Scientist: The target is a DUF4262 domain-containing protein from Sphingomonadaceae, or possibly one domain of it: MRDEDWDVAGHEQQILENIEEFGCHITVVSPPDDDEPEDDPYDDEIEPEFDDDDEDQERFAYSVGFTKTVKQPEVIVFGFSTELSAAVINGLLDMCREGLVMEDWKEIDGLLKGHRCVLREVEPECIVPFYFNSAIWFAEHETGRDLTRAMQLVWPGVDDGLFPWDKGCSELVRELQPPLYRTSLNS

The starting design is a 66-residue minibinder: PRQFSVNGEAQWIFAQAAIAIMNGELSNEEMLEALRELKRLAKEKGAGNFRPLYKWIKELVERRMQ

A model of the two together, with the target as the first chain:
Amino acid sequence: MRDEDWDVAGHEQQILENIEEFGCHITVVSPPDDDEPEDDPYDDEIEPEFDDDDEDQERFAYSVGFTKTVKQPEVIVFGFSTELSAAVINGLLDMCREGLVMEDWKEIDGLLKGHRCVLREVEPECIVPFYFNSAIWFAEHETGRDLTRAMQLVWPGVDDGLFPWDKGCSELVRELQPPLYRTSLNS
Amino acid sequence: PRQFSVNGEAQWIFAQAAIAIMNGELSNEEMLEALRELKRLAKEKGAGNFRPLYKWIKELVERRMQ
């Protein structure tokens, strides 16, 4: 340990315990105020607020431990409530336990009512602590190496089934989901 | 009962500081103060988990101050 002040164990031990007990830890990155987003696009009980543009944080969640427990990349998802994020990440964990191999453009059924999701490979330059801090920490802790692969779970608009790369996809669906994946083959 | 702990609130705070630094919104003194406050926050929260993020932000600050 190069800096012993950085090895004090509280959150680290919880991450490790969650991986052992549940198969992954889930880090939810959201404002400290714990107000759930009132515009969760797949929660019919939530009404949109007028001030969503001013409060449109890049809320996201990501897995820690898939690389160990199911030998798959970690997964990040944007724009969902804590509850929905946890449900979809755990759903993916269970699918990996049953043989899912995560690859770019993989279609995933069964996570959301009425719609498929798509996995996209995260660009290596986006595998940074800004998005994946705890997963990068865990990869270094377990193997001594950096995290090298991650997937973004991309969801479509609930009404039209359109993904961010589709013509006509709503501003809301696109703004909630910054693309960490390659968005153009022309470059 | 809970399967998950939500401990990303510290990561969100680090992210807001990083955004301000990347956007050029902070003076050199403000960036150095932000680093000090982030290190204090990390120590309060049992810091080892946040080492990658703190180092990453420190590198951003060093590049901005060149």

Where does it sit?

Colleague: Its three helices and adjoining loops face a site made of the target's N-terminal stretch, the strand from His25 to Val29, and a helical patch from Pro129 to Trp137. All structures and outcomes here are computed predictions, untested by experiment. Each variant is compared with the best design so far, called the template.

Scientist: Binder Ile19, in helix 1, rests against target Phe130. Does I19W make the binder less effective?

Colleague: Yes, it is predicted to be less effective. Tryptophan keeps target Phe130 and adds target Glu55, so the contacts don't explain the drop.

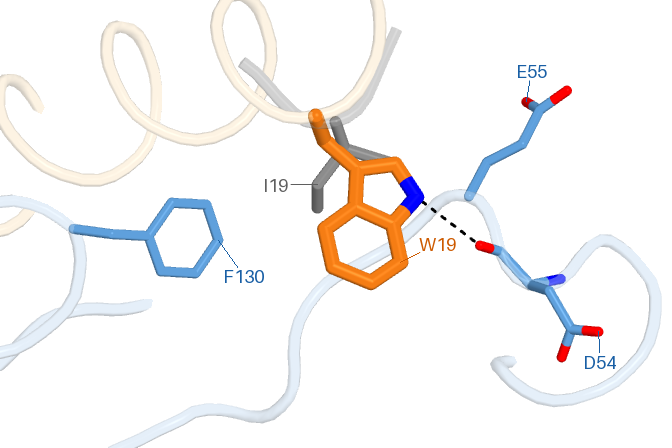
I19W, with the old side chain gray, the new one orange, and target Asp54, Glu55 and Phe130 blue. In every panel, a dashed line is a polar contact in that particular model; the description keeps to bonds found in a majority of the models.

Scientist: Binder Gln11, in helix 1, lies against target Val29 and hydrogen-bonds to target Tyr62 and the backbone of Pro129 and Phe130. Binder Gly46, in a loop, grazes target Gly10 and His11. If I introduce Q11N/G46D, does binding go down?

Colleague: Yes, predicted binding drops steeply, and the binder can't be placed reliably. The shorter asparagine may miss those hydrogen bonds, or the loop may need glycine's flexibility.

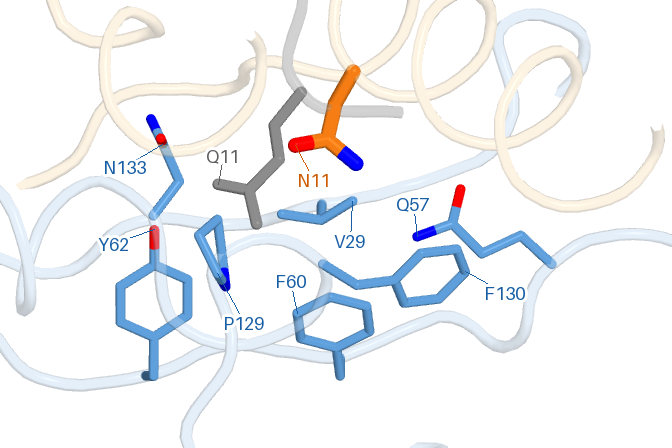
Q11N, with target Val29, Tyr62, Pro129 and Phe130.

Scientist: Binder Asn7, in helix 1, only brushes target His11, Ile15 and Thr27. Does N7D lose or gain affinity?

Colleague: It gains a great deal of predicted affinity and becomes the template. The aspartate hydrogen-bonds to target His25, Thr27 and Ser134, and binder Gly46 gains a backbone bond with target His11. A carboxylate probably suits this cluster of hydrogen-bond donors better than an amide does.

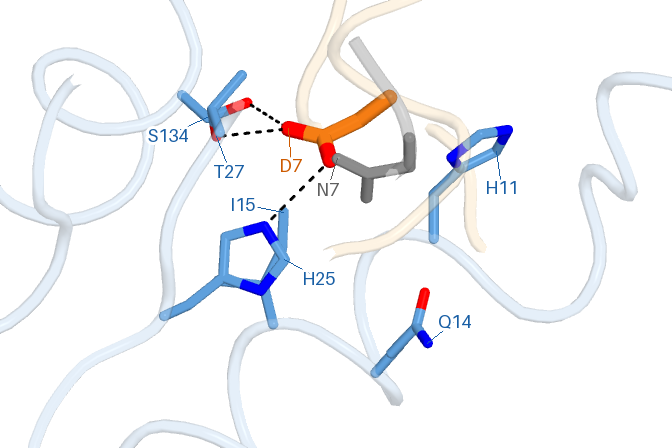
N7D, with target His11, His25, Thr27 and Ser134.

Scientist: Binder Val6, in helix 1, leans on target His11. Does V6G improve recognition?

Colleague: No, modelled recognition is about the same, so the template stays. Glycine hardly reaches that histidine, but binder Ser5 gains a hydrogen bond to it, which may compensate.

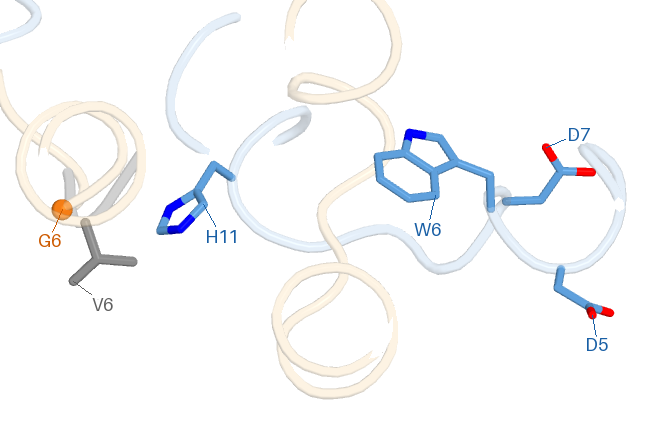
V6G, with target Trp6 and His11.

Scientist: Binder Gln11 retains its hydrogen bonds and now also contacts target Asn133. Say we make Q11E. Gain, loss, or no real change?

Colleague: A large predicted loss. Glutamate keeps target Val29 and Tyr62 but loses the bonds to the target backbone, and binder Asp7 loses its bonds to target Thr27 and Ser134. The likely reason is that backbone carbonyls need a donor, which glutamine's amide supplies and a carboxylate cannot.

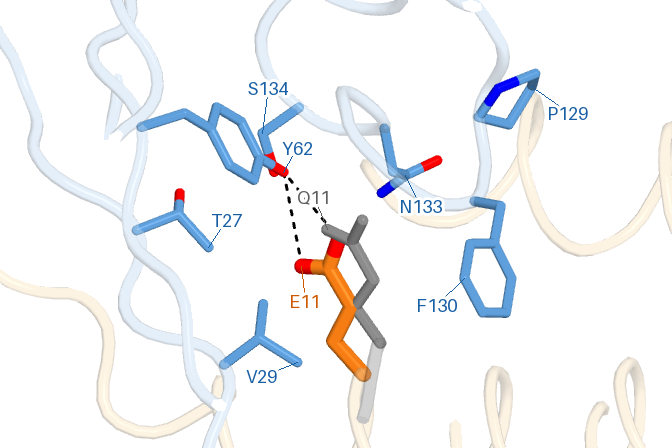
Q11E, with target Val29, Tyr62, Pro129 and Phe130.

Scientist: Binder Phe4, in the opening loop, nestles against target Ile26, Val28, Thr82 and Ala86, while binder Glu9, in helix 1, meets target Pro32. Would F4Y/E9D beat the template?

Colleague: Probably not; it is predicted to fall short. Tyrosine keeps the same partners, while aspartate leaves target Pro32 and just skims Val28. The cost could come from a hydroxyl in a mostly nonpolar patch or from the shorter acid.

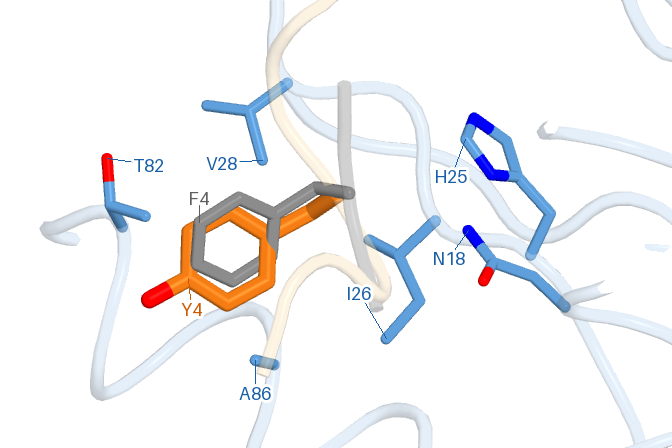
F4Y, with target Ile26, Val28, Thr82 and Ala86.

Scientist: Binder Gln11 bonds to target Tyr62 and the nearby backbone, whereas binder Phe14, in the same helix, has no stable target contact. Does Q11S/F14L make the binder less effective?

Colleague: Yes, far less effective in the prediction. Serine keeps only target Val29, and leucine finds no lasting partner. Serine is probably too short for glutamine's bonds, though F14L may contribute too.

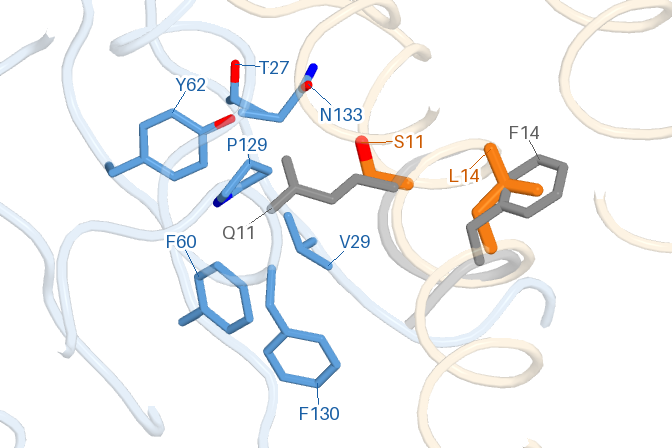
Q11S/F14L, with target Val29, Tyr62, Pro129 and Phe130.

Scientist: Binder Ile13, in helix 1, touches target Pro32, and binder Lys45, in helix 2, skims target Val8 and Ala9. With I13R/K45L, does binding go down?

Colleague: No, predicted binding holds steady, and the template stays. Neither new residue holds a target contact. Binder Lys43 gains a salt bridge to target Asp7 while binder Gly46 loses its backbone bond, so shifts elsewhere may cancel out.

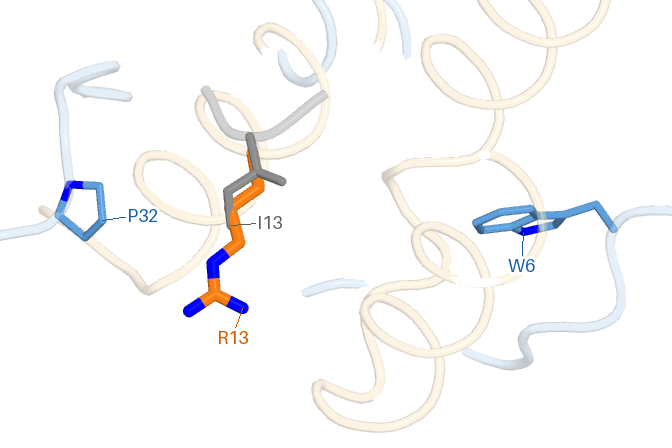
I13R, with target Trp6 and Pro32.

Scientist: Binder Gly8, in helix 1, lightly meets target Thr27 through Ser30, and binder Phe50, in helix 3, rests on target His11. Does G8F/F50Y lose or gain affinity?

Colleague: It loses heavily in predicted affinity. The new phenylalanine contacts target Ser30, the tyrosine makes only glancing contacts, and binder Asp7 loses its bond to target Thr27. A ring at position 8 may shift the binder along the strand, but neither change is seen alone.

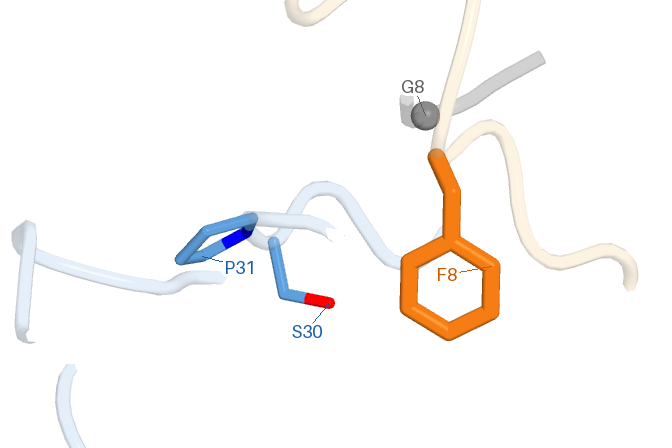
G8F, with target Ser30 and Pro31 and the old binder overlaid on the new pose.

Scientist: Binder Phe14 has no consistent partner on the target. Does F14L alone improve recognition?

Colleague: No, computed recognition worsens sharply. Leucine grazes target Trp6, and binder Gly46 loses its backbone bond to target His11. That hardly explains so large a drop; perhaps the ring supports the binder's own fold. It also means the Q11S/F14L result can't be pinned on serine.

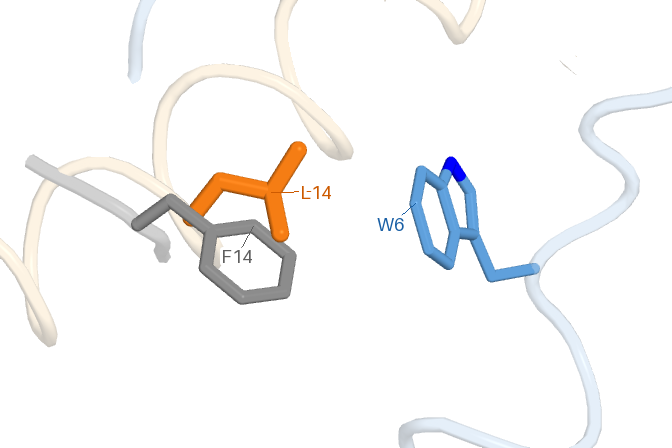
F14L, with target Trp6.

Scientist: In the opening loop, binder Arg2 brushes target Phe22. Binder Gln3 contacts that ring too, and hydrogen-bonds with target Asn18, Cys24, Ile26 and Asn90. Say we make R2E/Q3L. Gain, loss, or no real change?

Colleague: A predicted gain, and both changes join N7D in the template. Glutamate only grazes target Asn18, and leucine target Thr82 and Ala86. With those hydrogen bonds gone, the contacts don't account for the gain, and neither change can take sole credit.

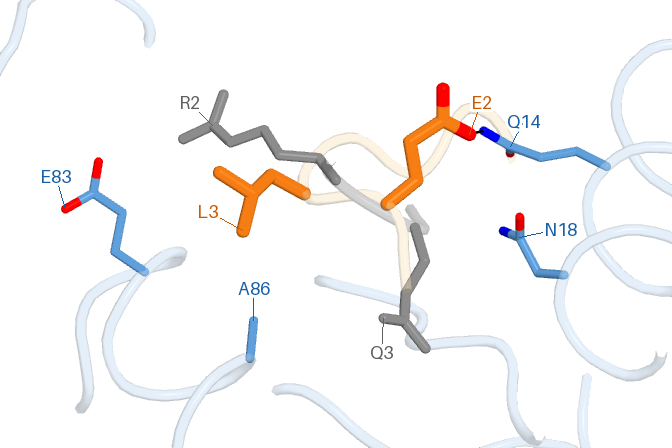
R2E/Q3L, with target Gln14, Asn18, Glu83 and Ala86 and the old binder overlaid on the new pose.

Scientist: Binder Trp12, in helix 1, covers target Val29 through Pro32 and Asp56. Binder Trp56, in helix 3, lies on target Pro129 and Phe130. Would W12N/W56N beat the template?

Colleague: Probably not; it is predicted to fall far short, with no dependable placement on the target. Small polar amides presumably can't replace broad rings against these proline-containing surfaces, though each ring's share is unknown.

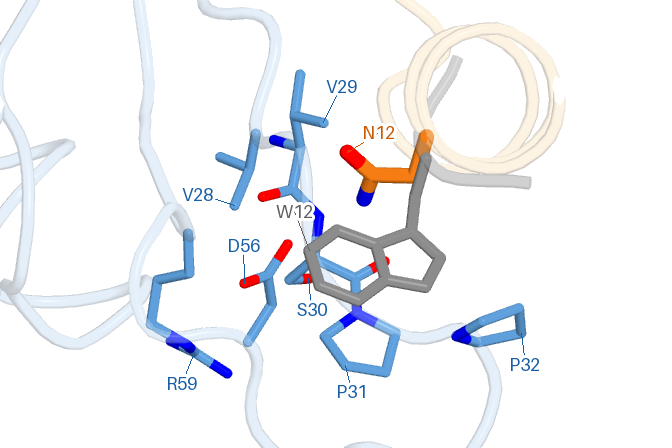
W12N, with target Val29, Ser30, Pro31 and Pro32 and the variant overlaid on the template's pose.

Scientist: Binder Val6 touches target His11, and its backbone now bonds to target Gln14. Binder Ala10, a turn along, has no stable contact. Does V6G/A10L make the binder less effective?

Colleague: No, it is expected to be about equally effective, so the template stays. Leucine settles against target His11 as glycine mostly leaves it, possibly an even trade, although V6G alone is also neutral on the earlier template.

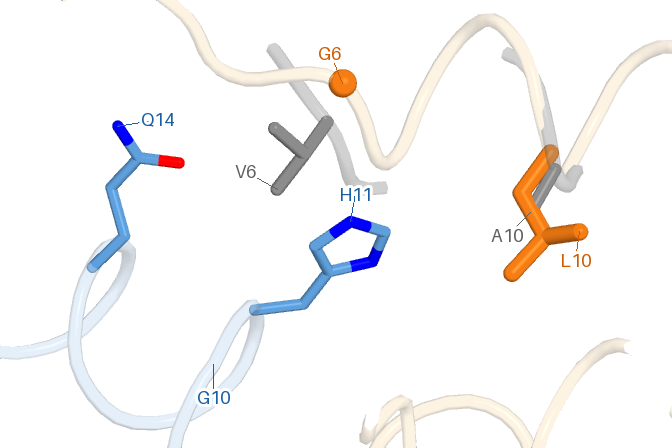
V6G/A10L, with target Gly10, His11 and Gln14.

Scientist: In helix 3, binder Phe50 sits against target His11, and binder Lys55 has no regular partner. If I introduce F50M/K55E, does binding go down?

Colleague: No, predicted binding goes up, and this becomes the template. Methionine contacts target Trp6 and Asn133, while glutamate just brushes that tryptophan. Binder Gln11 adds a bond to the backbone of target Tyr131, though some hydrogen bonds elsewhere disappear. Flexible methionine may fit better, but the charge reversal could matter too.

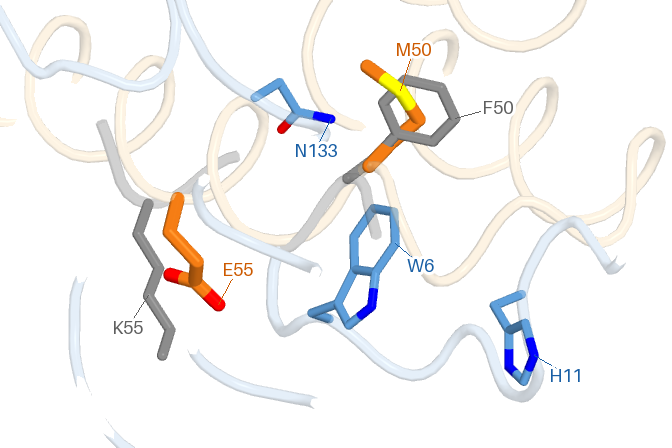
F50M/K55E, with target Trp6, His11 and Asn133.

Scientist: Binder Tyr54, in helix 3, lies against target Glu4 and Trp6 and hydrogen-bonds to that glutamate's backbone. Does Y54V lose or gain affinity?

Colleague: It loses predicted affinity. Valine has no lasting contact, and binder Lys39 lets go of target Trp6 and the backbone of Asp3 and Asp5. Tyrosine's ring and hydroxyl probably help hold the target's N-terminal stretch in place.

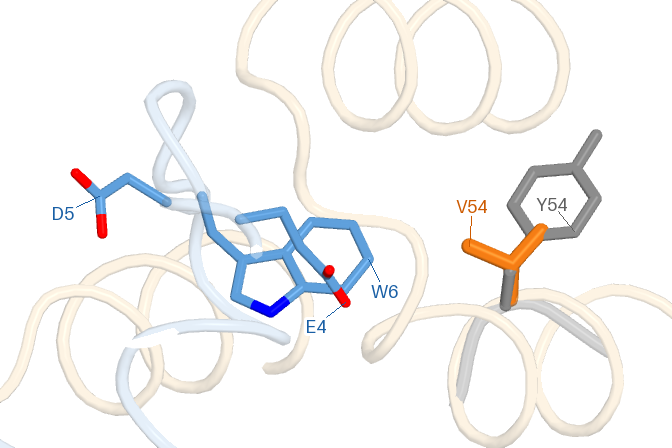
Y54V, with target Glu4, Asp5 and Trp6.

Scientist: Binder Gly48, at the start of helix 3, shares a backbone hydrogen bond with target Gly10. Does G48Y improve recognition?

Colleague: No, modelled recognition worsens. Tyrosine reaches target Trp6 and Val8, but the backbone bond goes, as do binder Lys39's bonds to target Asp3 and Asp5. The added bulk may displace that stretch of the target.

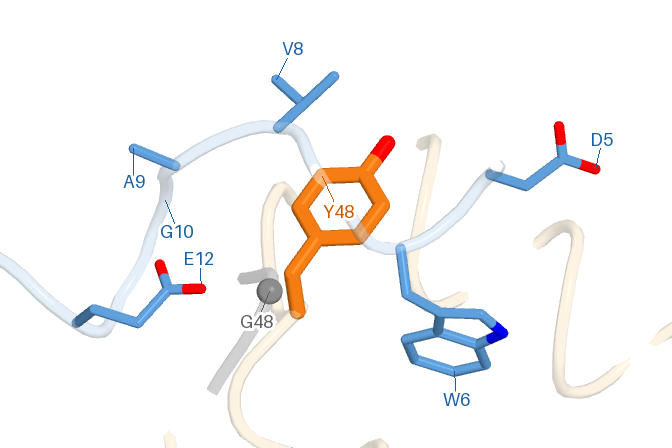
G48Y, with target Asp5, Trp6, Val8 and Gly10.

Scientist: Binder Val6 now rests on target Glu12, and binder Tyr54 still meets target Glu4 and Trp6. Say we make V6K/Y54V. Gain, loss, or no real change?

Colleague: A predicted loss. The new lysine contacts target His11, the new valine has no stable partner, and binder Lys39 again loses its bonds to the target backbone. Since Y54V alone also falls short, the missing tyrosine is the likely cause.

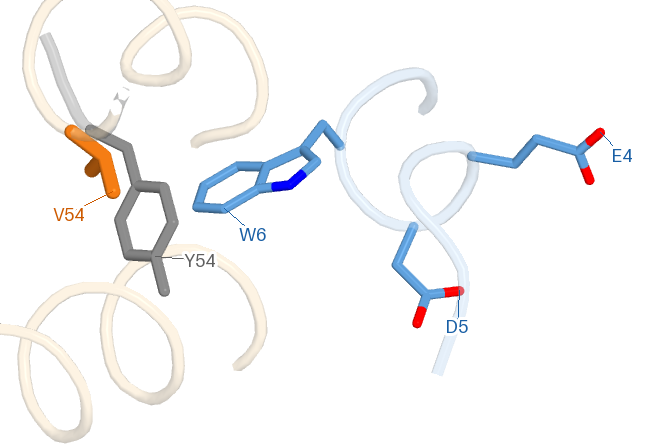
Y54V in the V6K/Y54V variant, with target Glu4, Asp5 and Trp6.

Scientist: Which design ranks best overall?

Colleague: The one carrying R2E/Q3L/N7D/F50M/K55E. Its predicted binding is far better than the starting design's, and its interface is confidently modelled: PELFSVDGEAQWIFAQAAIAIMNGELSNEEMLEALRELKRLAKEKGAGNMRPLYEWIKELVERRMQ

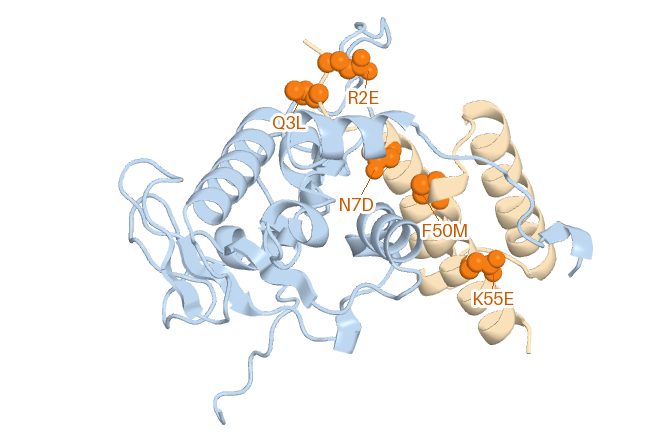
The final complex, with the target pale blue, the binder pale orange, and side chains that differ from the start as orange spheres.

Scientist: So what does this target want from a binder?

Colleague: The predictions favor two polar anchors on the binder. One is aspartate at position 7, accepting hydrogen bonds from target His25, Thr27 and Ser134. The other is glutamine at 11, with the reach and donor group to bond to the target backbone from Pro129 to Tyr131.

Around them, the favored design lays binder Trp12 over target Val29 through Pro32 and binder Trp56 on target Pro129 and Phe130, though those rings are only judged together. Binder Tyr54 and Lys39 hold the acidic stretch around target Trp6. F50M/K55E and R2E/Q3L are each favored as pairs, while binder positions 6, 10, 13 and 45 tolerate some substitution.

The predictions argue against an acid at binder position 11, valine in place of Tyr54, and a large ring at 19, 48 or possibly 8. They also favor keeping binder Phe14, which matters even without a steady hold on the target.